Client: How does this nanobody sit on its target, bacterial ribonuclease H?

Target: MKKIDVFTDGACKGNPGPGGWGVLLRMGPHEKEMSGRDPETTNNRMEMTAVIKALNALTEPCEVTLHTDSRYVIDGITKWVHGWKKKGWVNASKQPVRNADLWHDLIEAVARHRVQWEWVRGHSGHPENERVDQLASDAAQSAS

Starting binder: EVQLVESGGGLVQAGGSLRLSCVASGITLSDYGMAWYRQPPGNERDWVATIYGGSTDYADSVKGRFTVSRDNAKNTLYLQMNSLEPEDTATYYCWDPEDDIWGQGTLVTVSS

Backbone model:
């Protein structure tokens, strides 16, 4: 399998509001940037969308190290979805799980690859995280 | 209406301890996960701890000093903070990821 580093971030002006997502794909010396916008979304949805878009852009199964500053994404995909699947995608309040549509998309995207999750503290001097933050923020501004 | 209300913050000297509480109303605290975050002055919110079922996880900077727990009978999440350092000064928030609800925060100030 090819080894790829993926860096993602999401941004949103308001919650809900105009949002954007940013992605940096790195394989050896090669890099590719991606971004997108959404006129009405949330921070968590943009964080999830960045990861989904990044993984779906890979045309073959890869060994992915996925760097994100989102505990929502990491804790959700590695811990919470297990319980949601068993309970039929309802929360403790007996309501539909928020963002279940994107959780299903994320589960499918992750299943195509071998993903290792790397949490990155935001604004800690990580150049790649700052690049994707800028991509996401610029996209969010263009969406308003 | 769903609300999370943090309390227990205050001024404490370095080396001291505080116990923060997060009381939920309008929901039953989830058995899938709850989290504590903190926002140092002039900085973004930073992850502190997560509790999921019987499992816990901590940021490296607080590991061994902080303990997250919950009391389902009281619908309350706790953060026990020991050996506090000036760098722990922040507004502390609890977070319900399922509903994407944050509390209003409780300020912790650690003096040298």

Consultant: The structures are models, so every effect on binding is a prediction. Numbering runs sequentially along each chain, not by an antibody scheme, and residues are the binder's unless I assign them to the target.

In CDR3, Trp95 and Pro97 rest on target Tyr72 and Trp80, and Glu98 meets target Trp84. Salt bridges join Asp31 in CDR1 to target Lys87, and Asp57 in CDR2 to target Arg71 and Lys79. From the framework, Asp46 pairs with target Arg121, while Trp47 covers target Arg71 and Trp119.

Client: What does isoleucine in place of Thr28 do?

Consultant: Thr28 grazes target Ala92 and Ser93. The edit is predicted to improve binding, making this candidate the running best. Ile28 nestles against target Ala92 and its backbone hydrogen-bonds to target Ser93, so added nonpolar surface probably suits this loop.

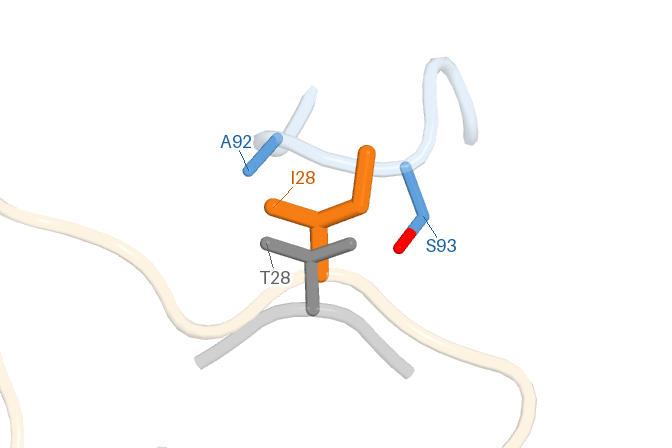
Isoleucine (orange) in place of Thr28 (gray), with target Ala92 and Ser93 (blue). Each close-up shows one of several predicted models, with close polar atoms joined by dashes; the text follows the consensus of the predictions, so the two can differ.

Client: And glutamine in place of both Tyr52 and Asp99?

Consultant: Tyr52 lies against target Lys79; Asp99 hydrogen-bonds to target Asn91 and, through backbone, target Arg98. This is a predicted loss, so both original residues stay. With no reliable pose, the cause is unclear.

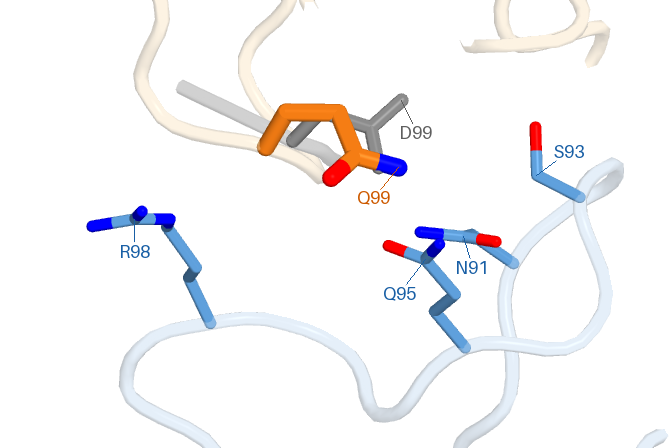
Glutamine in place of Asp99, near target Asn91 and Arg98.

Client: What about tryptophan in place of Ser30 and glutamine in place of Asp57?

Consultant: Ser30 brushes target Ala92, and Asp57 pairs with target Lys79, close to the target's like-charged Asp75. The candidate is far less likely to bind, by the model, and its placement is uncertain. Losing the salt bridge may outweigh any relief from repulsion, though tryptophan's bulk could also matter.

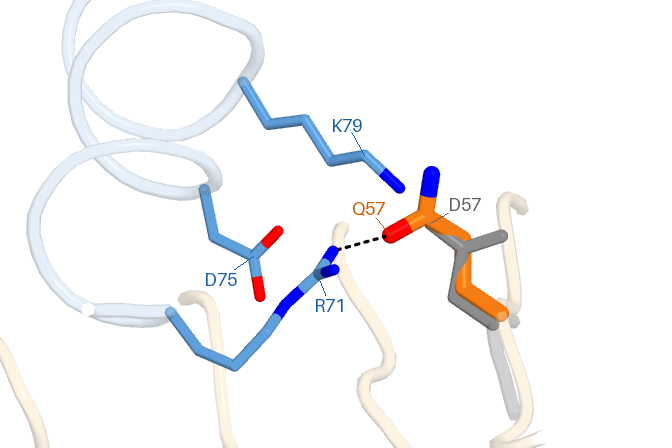
Glutamine in place of Asp57, with target Arg71, Asp75 and Lys79.

Client: Leucine in place of Ile27, with isoleucine in place of Tyr32?

Consultant: Ile27 skims target Ser93; Tyr32 leans on target Lys87 and makes a backbone hydrogen bond to target Trp80. Predicted binding is about unchanged, and the running best stands. Leu27 just reaches target Ala92, and Ile32 target Lys87, suggesting tyrosine's contacts are dispensable.

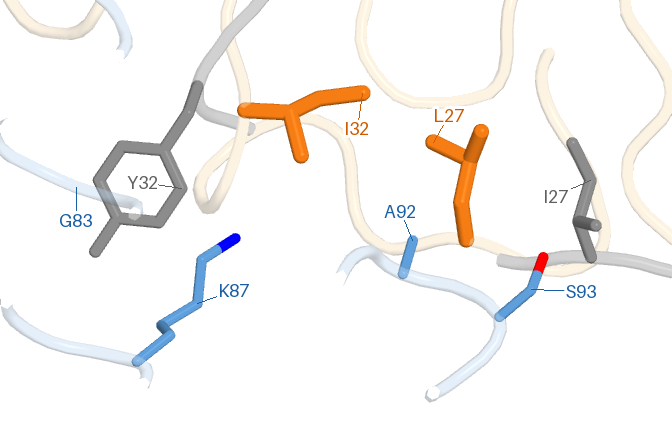
Isoleucine in place of Tyr32 and leucine in place of Ile27, near target Lys87 and Ala92.

Client: Isoleucine in place of Leu29, with arginine in place of Tyr32?

Consultant: Leu29 grazes target Ala92, while Tyr32 still meets target Trp80 and Lys87. The modelled interface improves greatly, and both edits enter the running best.

Ile29 has no stable contact, and Arg32 sits near target Lys87, another positive charge, so neither explains the result directly. However, the pose shifts: Thr50 and Ser55 engage target Lys79, and Glu98 settles against target Lys87, while Glu44 leaves target His123 and Asp99 loses its bond to target Arg98. That reseating may be the benefit, but neither edit can be credited alone.

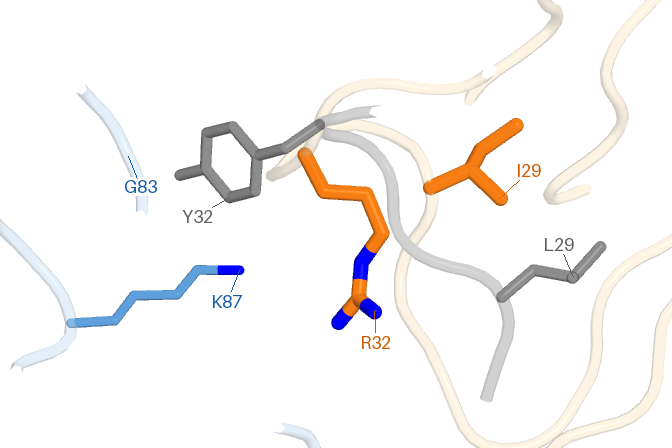
Arginine in place of Tyr32 and isoleucine in place of Leu29, with target Gly83 and Lys87.

Client: How do aspartate in place of Ile27 and alanine in place of Gly33 fare?

Consultant: Ile27 lightly contacts target Ala92, as Gly33 does target Trp80. The pair is expected to hurt badly. Asp27 hydrogen-bonds to target Ser93 and Ala33 presses on target Trp80, but Asp31 loses its backbone bond to target Lys87 and Thr50 leaves target Lys79. The new contacts seem to displace more useful ones.

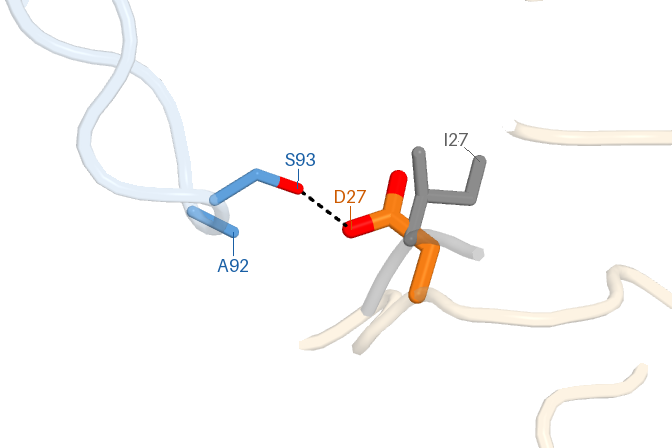
Aspartate in place of Ile27, near target Ala92 and Ser93, with the old binder laid onto the new pose.

Client: Proline in place of Ser55, plus histidine in place of Glu98?

Consultant: Ser55 hydrogen-bonds to target Lys79; Glu98 contacts target Trp84 and Asn91 and pairs with target Lys87. The predicted loss is large, with no dependable pose. Removing both a hydroxyl and a negative charge plausibly loosens the hold on those lysines.

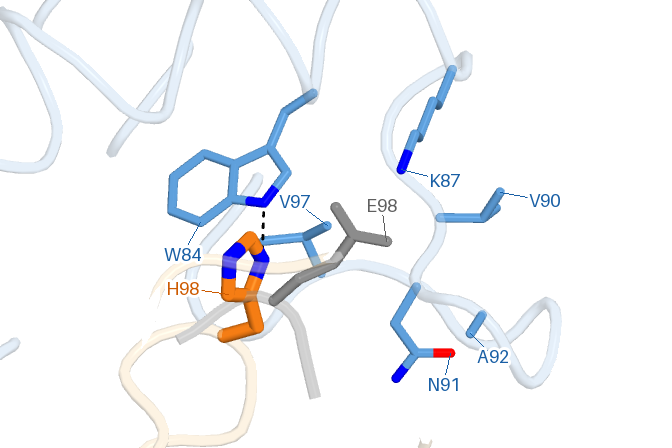
Histidine in place of Glu98, among target Trp84, Lys87 and Asn91.

Client: And proline in place of Asp57?

Consultant: Asp57 bridges target Arg71 and Lys79. This edit alone is predicted to impair binding severely, leaving the pose unresolved. As with glutamine here, the missing charge is a likely cause, and proline may also strain the backbone.

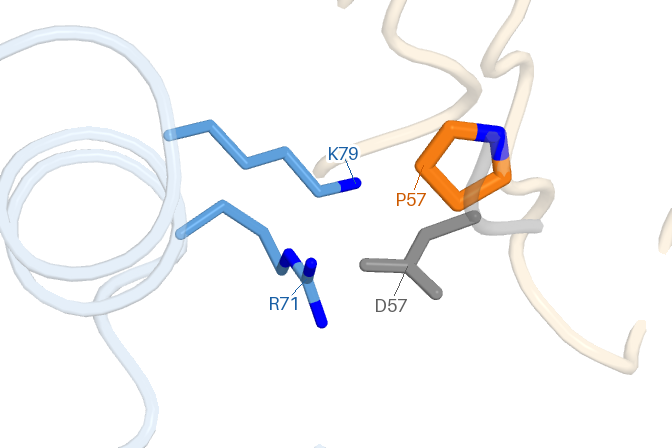
Proline in place of Asp57, beside target Arg71 and Lys79.

Client: What of phenylalanine in place of Gly26 and alanine in place of Tyr52?

Consultant: Gly26 skims target Ala92; Tyr52 rests on target Lys79 and hydrogen-bonds to the backbone of target Gly83. A predicted gain makes this candidate the running best. Phe26 finds no lasting partner, while Ala52 still meets target Lys79. A small side chain may fit more comfortably there, although the two effects cannot be separated.

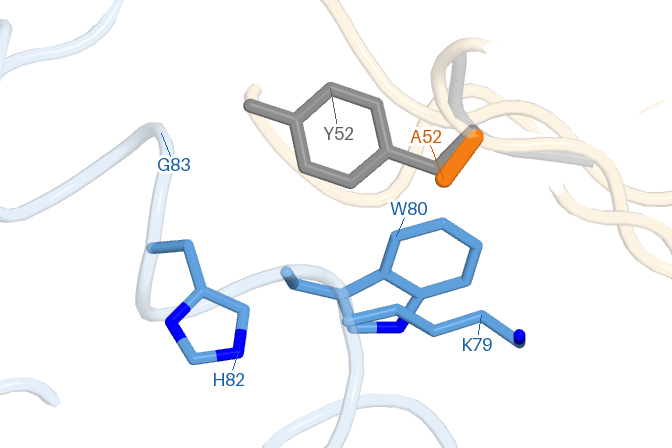
Alanine in place of Tyr52, with target Lys79 and Gly83.

Client: Serine in place of Gly33?

Consultant: Gly33 just reaches target Trp80. By the model, this candidate is much less likely to bind, and no clear pose emerges. Together with the alanine candidate, it suggests there is little room for a side chain.

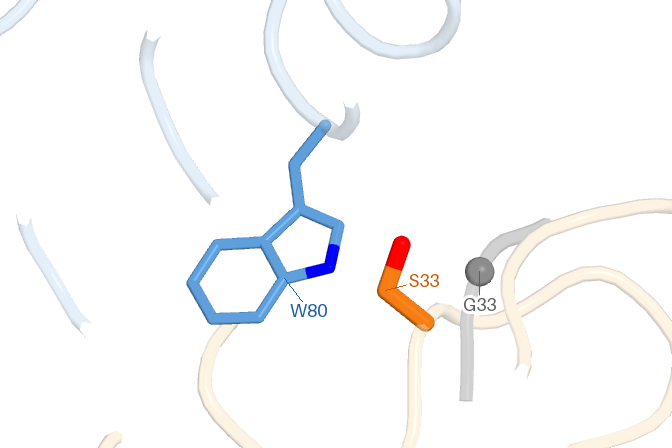
Serine in place of Gly33, beside target Trp80.

Client: How about leucine in place of Pro97?

Consultant: Pro97 sits against target Trp80. Leucine is expected to hurt greatly, and the binder cannot be reliably placed. Being nonpolar is apparently insufficient; proline's ring may both fit the tryptophan and shape CDR3.

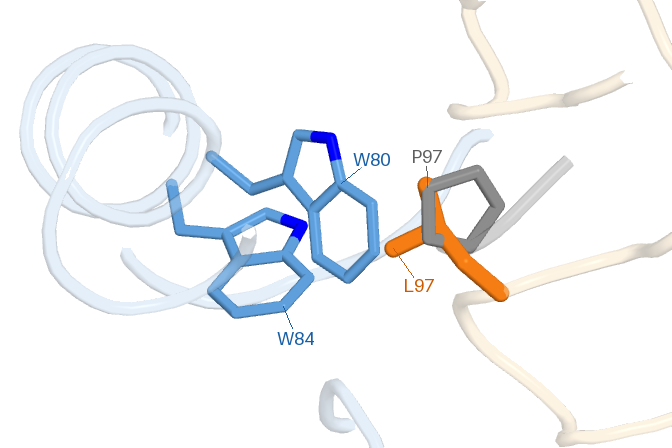
Leucine in place of Pro97, near target Trp80 and Trp84.

Client: Glutamate in place of Gly33, with glutamine in place of Asp100?

Consultant: Gly33 borders target Trp80, and Asp100 forms a salt bridge with target Arg98. A large predicted loss follows, without a trustworthy pose. Crowding at position 33 could suffice, so the value of the salt bridge remains uncertain.

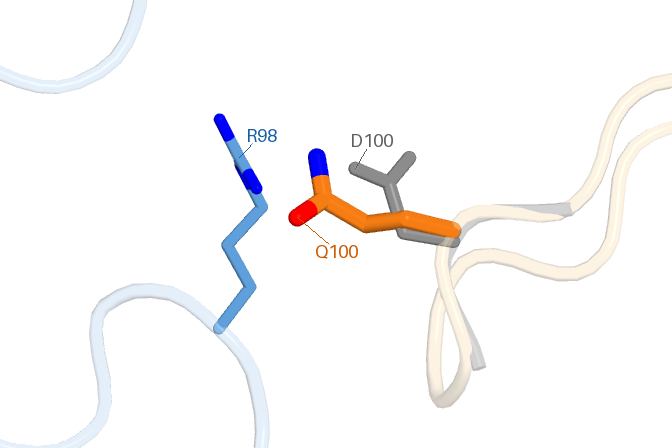
Glutamine in place of Asp100, near target Arg98, with the candidate laid onto the earlier pose.

Client: Serine in place of Glu98, and asparagine in place of Asp99?

Consultant: Glu98 lies among target Trp84, Lys87 and Asn91; Asp99 hydrogen-bonds to the backbone of target Ala92. These edits are predicted to impair binding sharply, and the pose is undetermined. Two negative charges disappear, and serine is probably too short to replace glutamate's contacts.

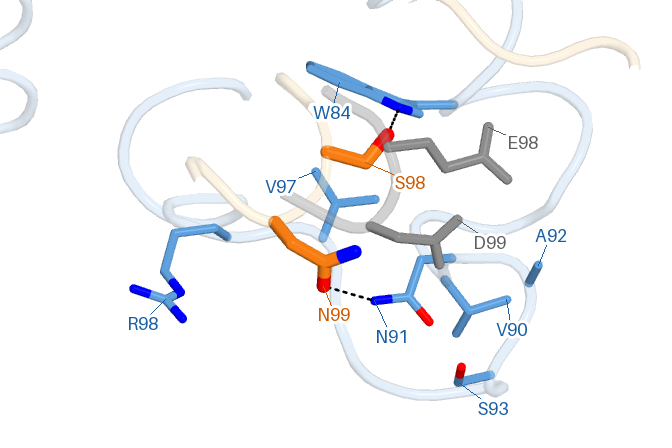
Serine in place of Glu98 and asparagine in place of Asp99, near target Trp84, Asn91 and Ala92.

Client: What happens with serine in place of Thr50 and lysine in place of Ala52?

Consultant: Both existing residues touch target Lys79, and Thr50 hydrogen-bonds to target Asp75. Binding becomes far less likely, by the model, with no settled pose. Serine lacks threonine's methyl group for packing, and the added lysine may repel target Lys79.

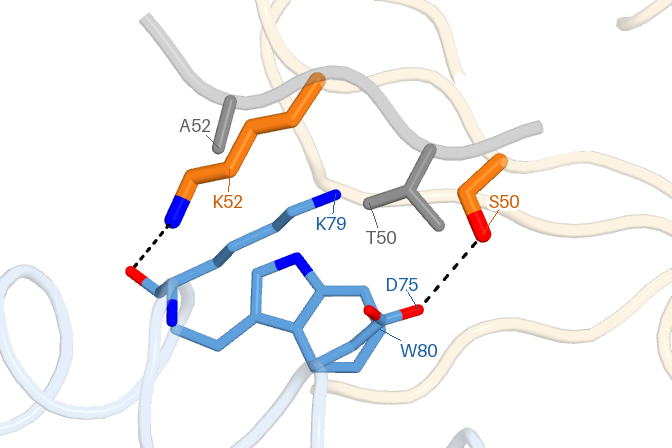
Serine in place of Thr50 and lysine in place of Ala52, with target Asp75 and Lys79.

Client: Glycine in place of Phe26, with tyrosine in place of Arg32?

Consultant: Phe26 has no consistent contact, and Arg32 neighbours target Lys87. With these starting residues restored, the modelled interface deteriorates greatly. Tyr32 and Ile28 regain earlier contacts, but Thr50 loses its packing against target Lys79, and Asp31 and Glu98 each lose a contact with target Lys87. Arg32 may support the shifted pose, though it is never changed alone.

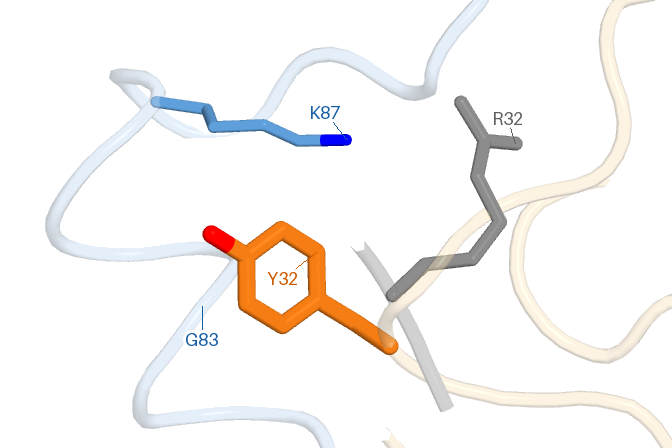
Tyrosine in place of Arg32, near target Gly83 and Lys87.

Client: Alanine in place of Ile28, plus asparagine in place of Asp99?

Consultant: Ile28 now lacks a stable contact, while Asp99 bonds to the backbone of target Ala92. The predicted loss is large. Ala28 stays unengaged and Asn99 hydrogen-bonds to target Asn91, but the salt bridges from Asp31 to target Lys87 and from Asp57 to target Lys79 vanish. The damage appears to be indirect.

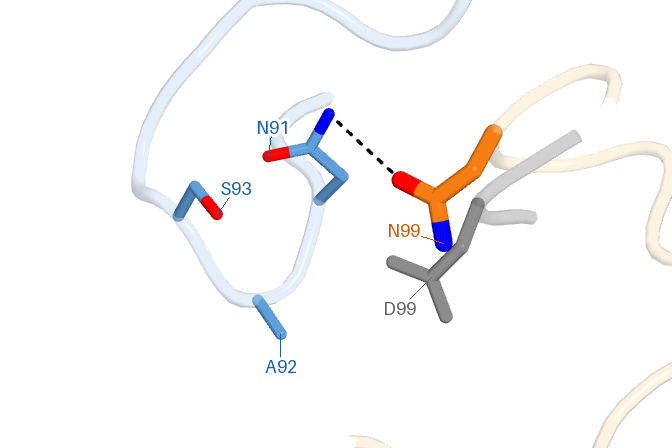
Asparagine in place of Asp99, with target Asn91, Ala92 and Ser93.

Client: And isoleucine in place of Ala52, with glutamine in place of Ser55?

Consultant: Ala52 rests against target Lys79, and Ser55 hydrogen-bonds to it. The pair is expected to hurt substantially, and no convincing pose forms. Larger side chains may crowd that lysine.

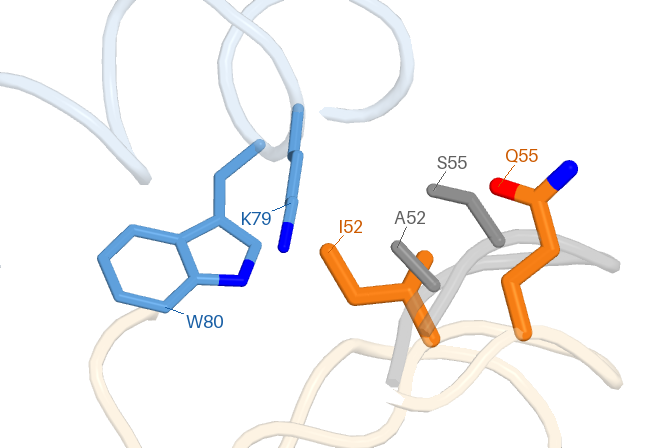
Isoleucine in place of Ala52 and glutamine in place of Ser55, near target Lys79 and Trp80.

Client: Which design is best overall?

Consultant: The one carrying Phe26, Ile28, Ile29, Arg32 and Ala52. It has a confidently modelled interface and is far more likely to bind than the start, by the model.

Final binder: EVQLVESGGGLVQAGGSLRLSCVASFIIISDRGMAWYRQPPGNERDWVATIAGGSTDYADSVKGRFTVSRDNAKNTLYLQMNSLEPEDTATYYCWDPEDDIWGQGTLVTVSS

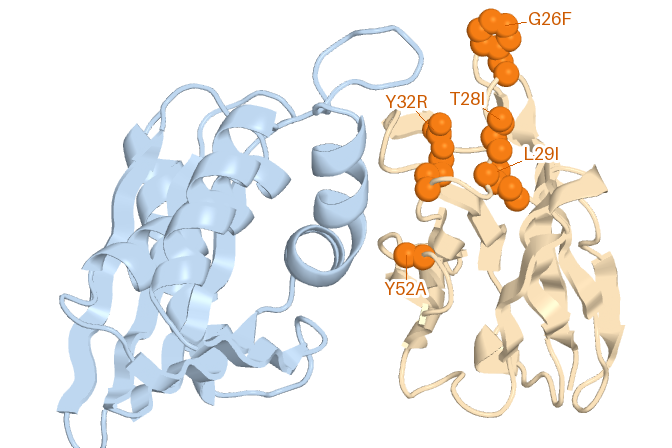
The final complex, with the target pale blue, the binder pale orange and side chains that differ from the start as orange spheres.

Client: So what does this target want from a binder?

Consultant: The predictions favor acidic side chains facing its positive charges: Asp57 at target Arg71 and Lys79, Asp31 and Glu98 at target Lys87, and Asp100 at target Arg98. Of these, only Asp57 is tested alone. They also favor compact Thr50, Ala52 and Ser55 around target Lys79, Gly33 and Pro97 beside target Trp80, and Asp99 near target Ala92. Asp46 and the aromatic Trp47 and Trp95 contribute contacts but go untested.

In CDR1, the predictions support Ile28 and the pairing of Ile29 with Arg32, perhaps for how they seat the binder. They argue against neutralizing the interface acids, adding a side chain at position 33, replacing Pro97, or putting bulk or positive charge beside target Lys79. A new local contact is a poor guide when established ones are lost elsewhere.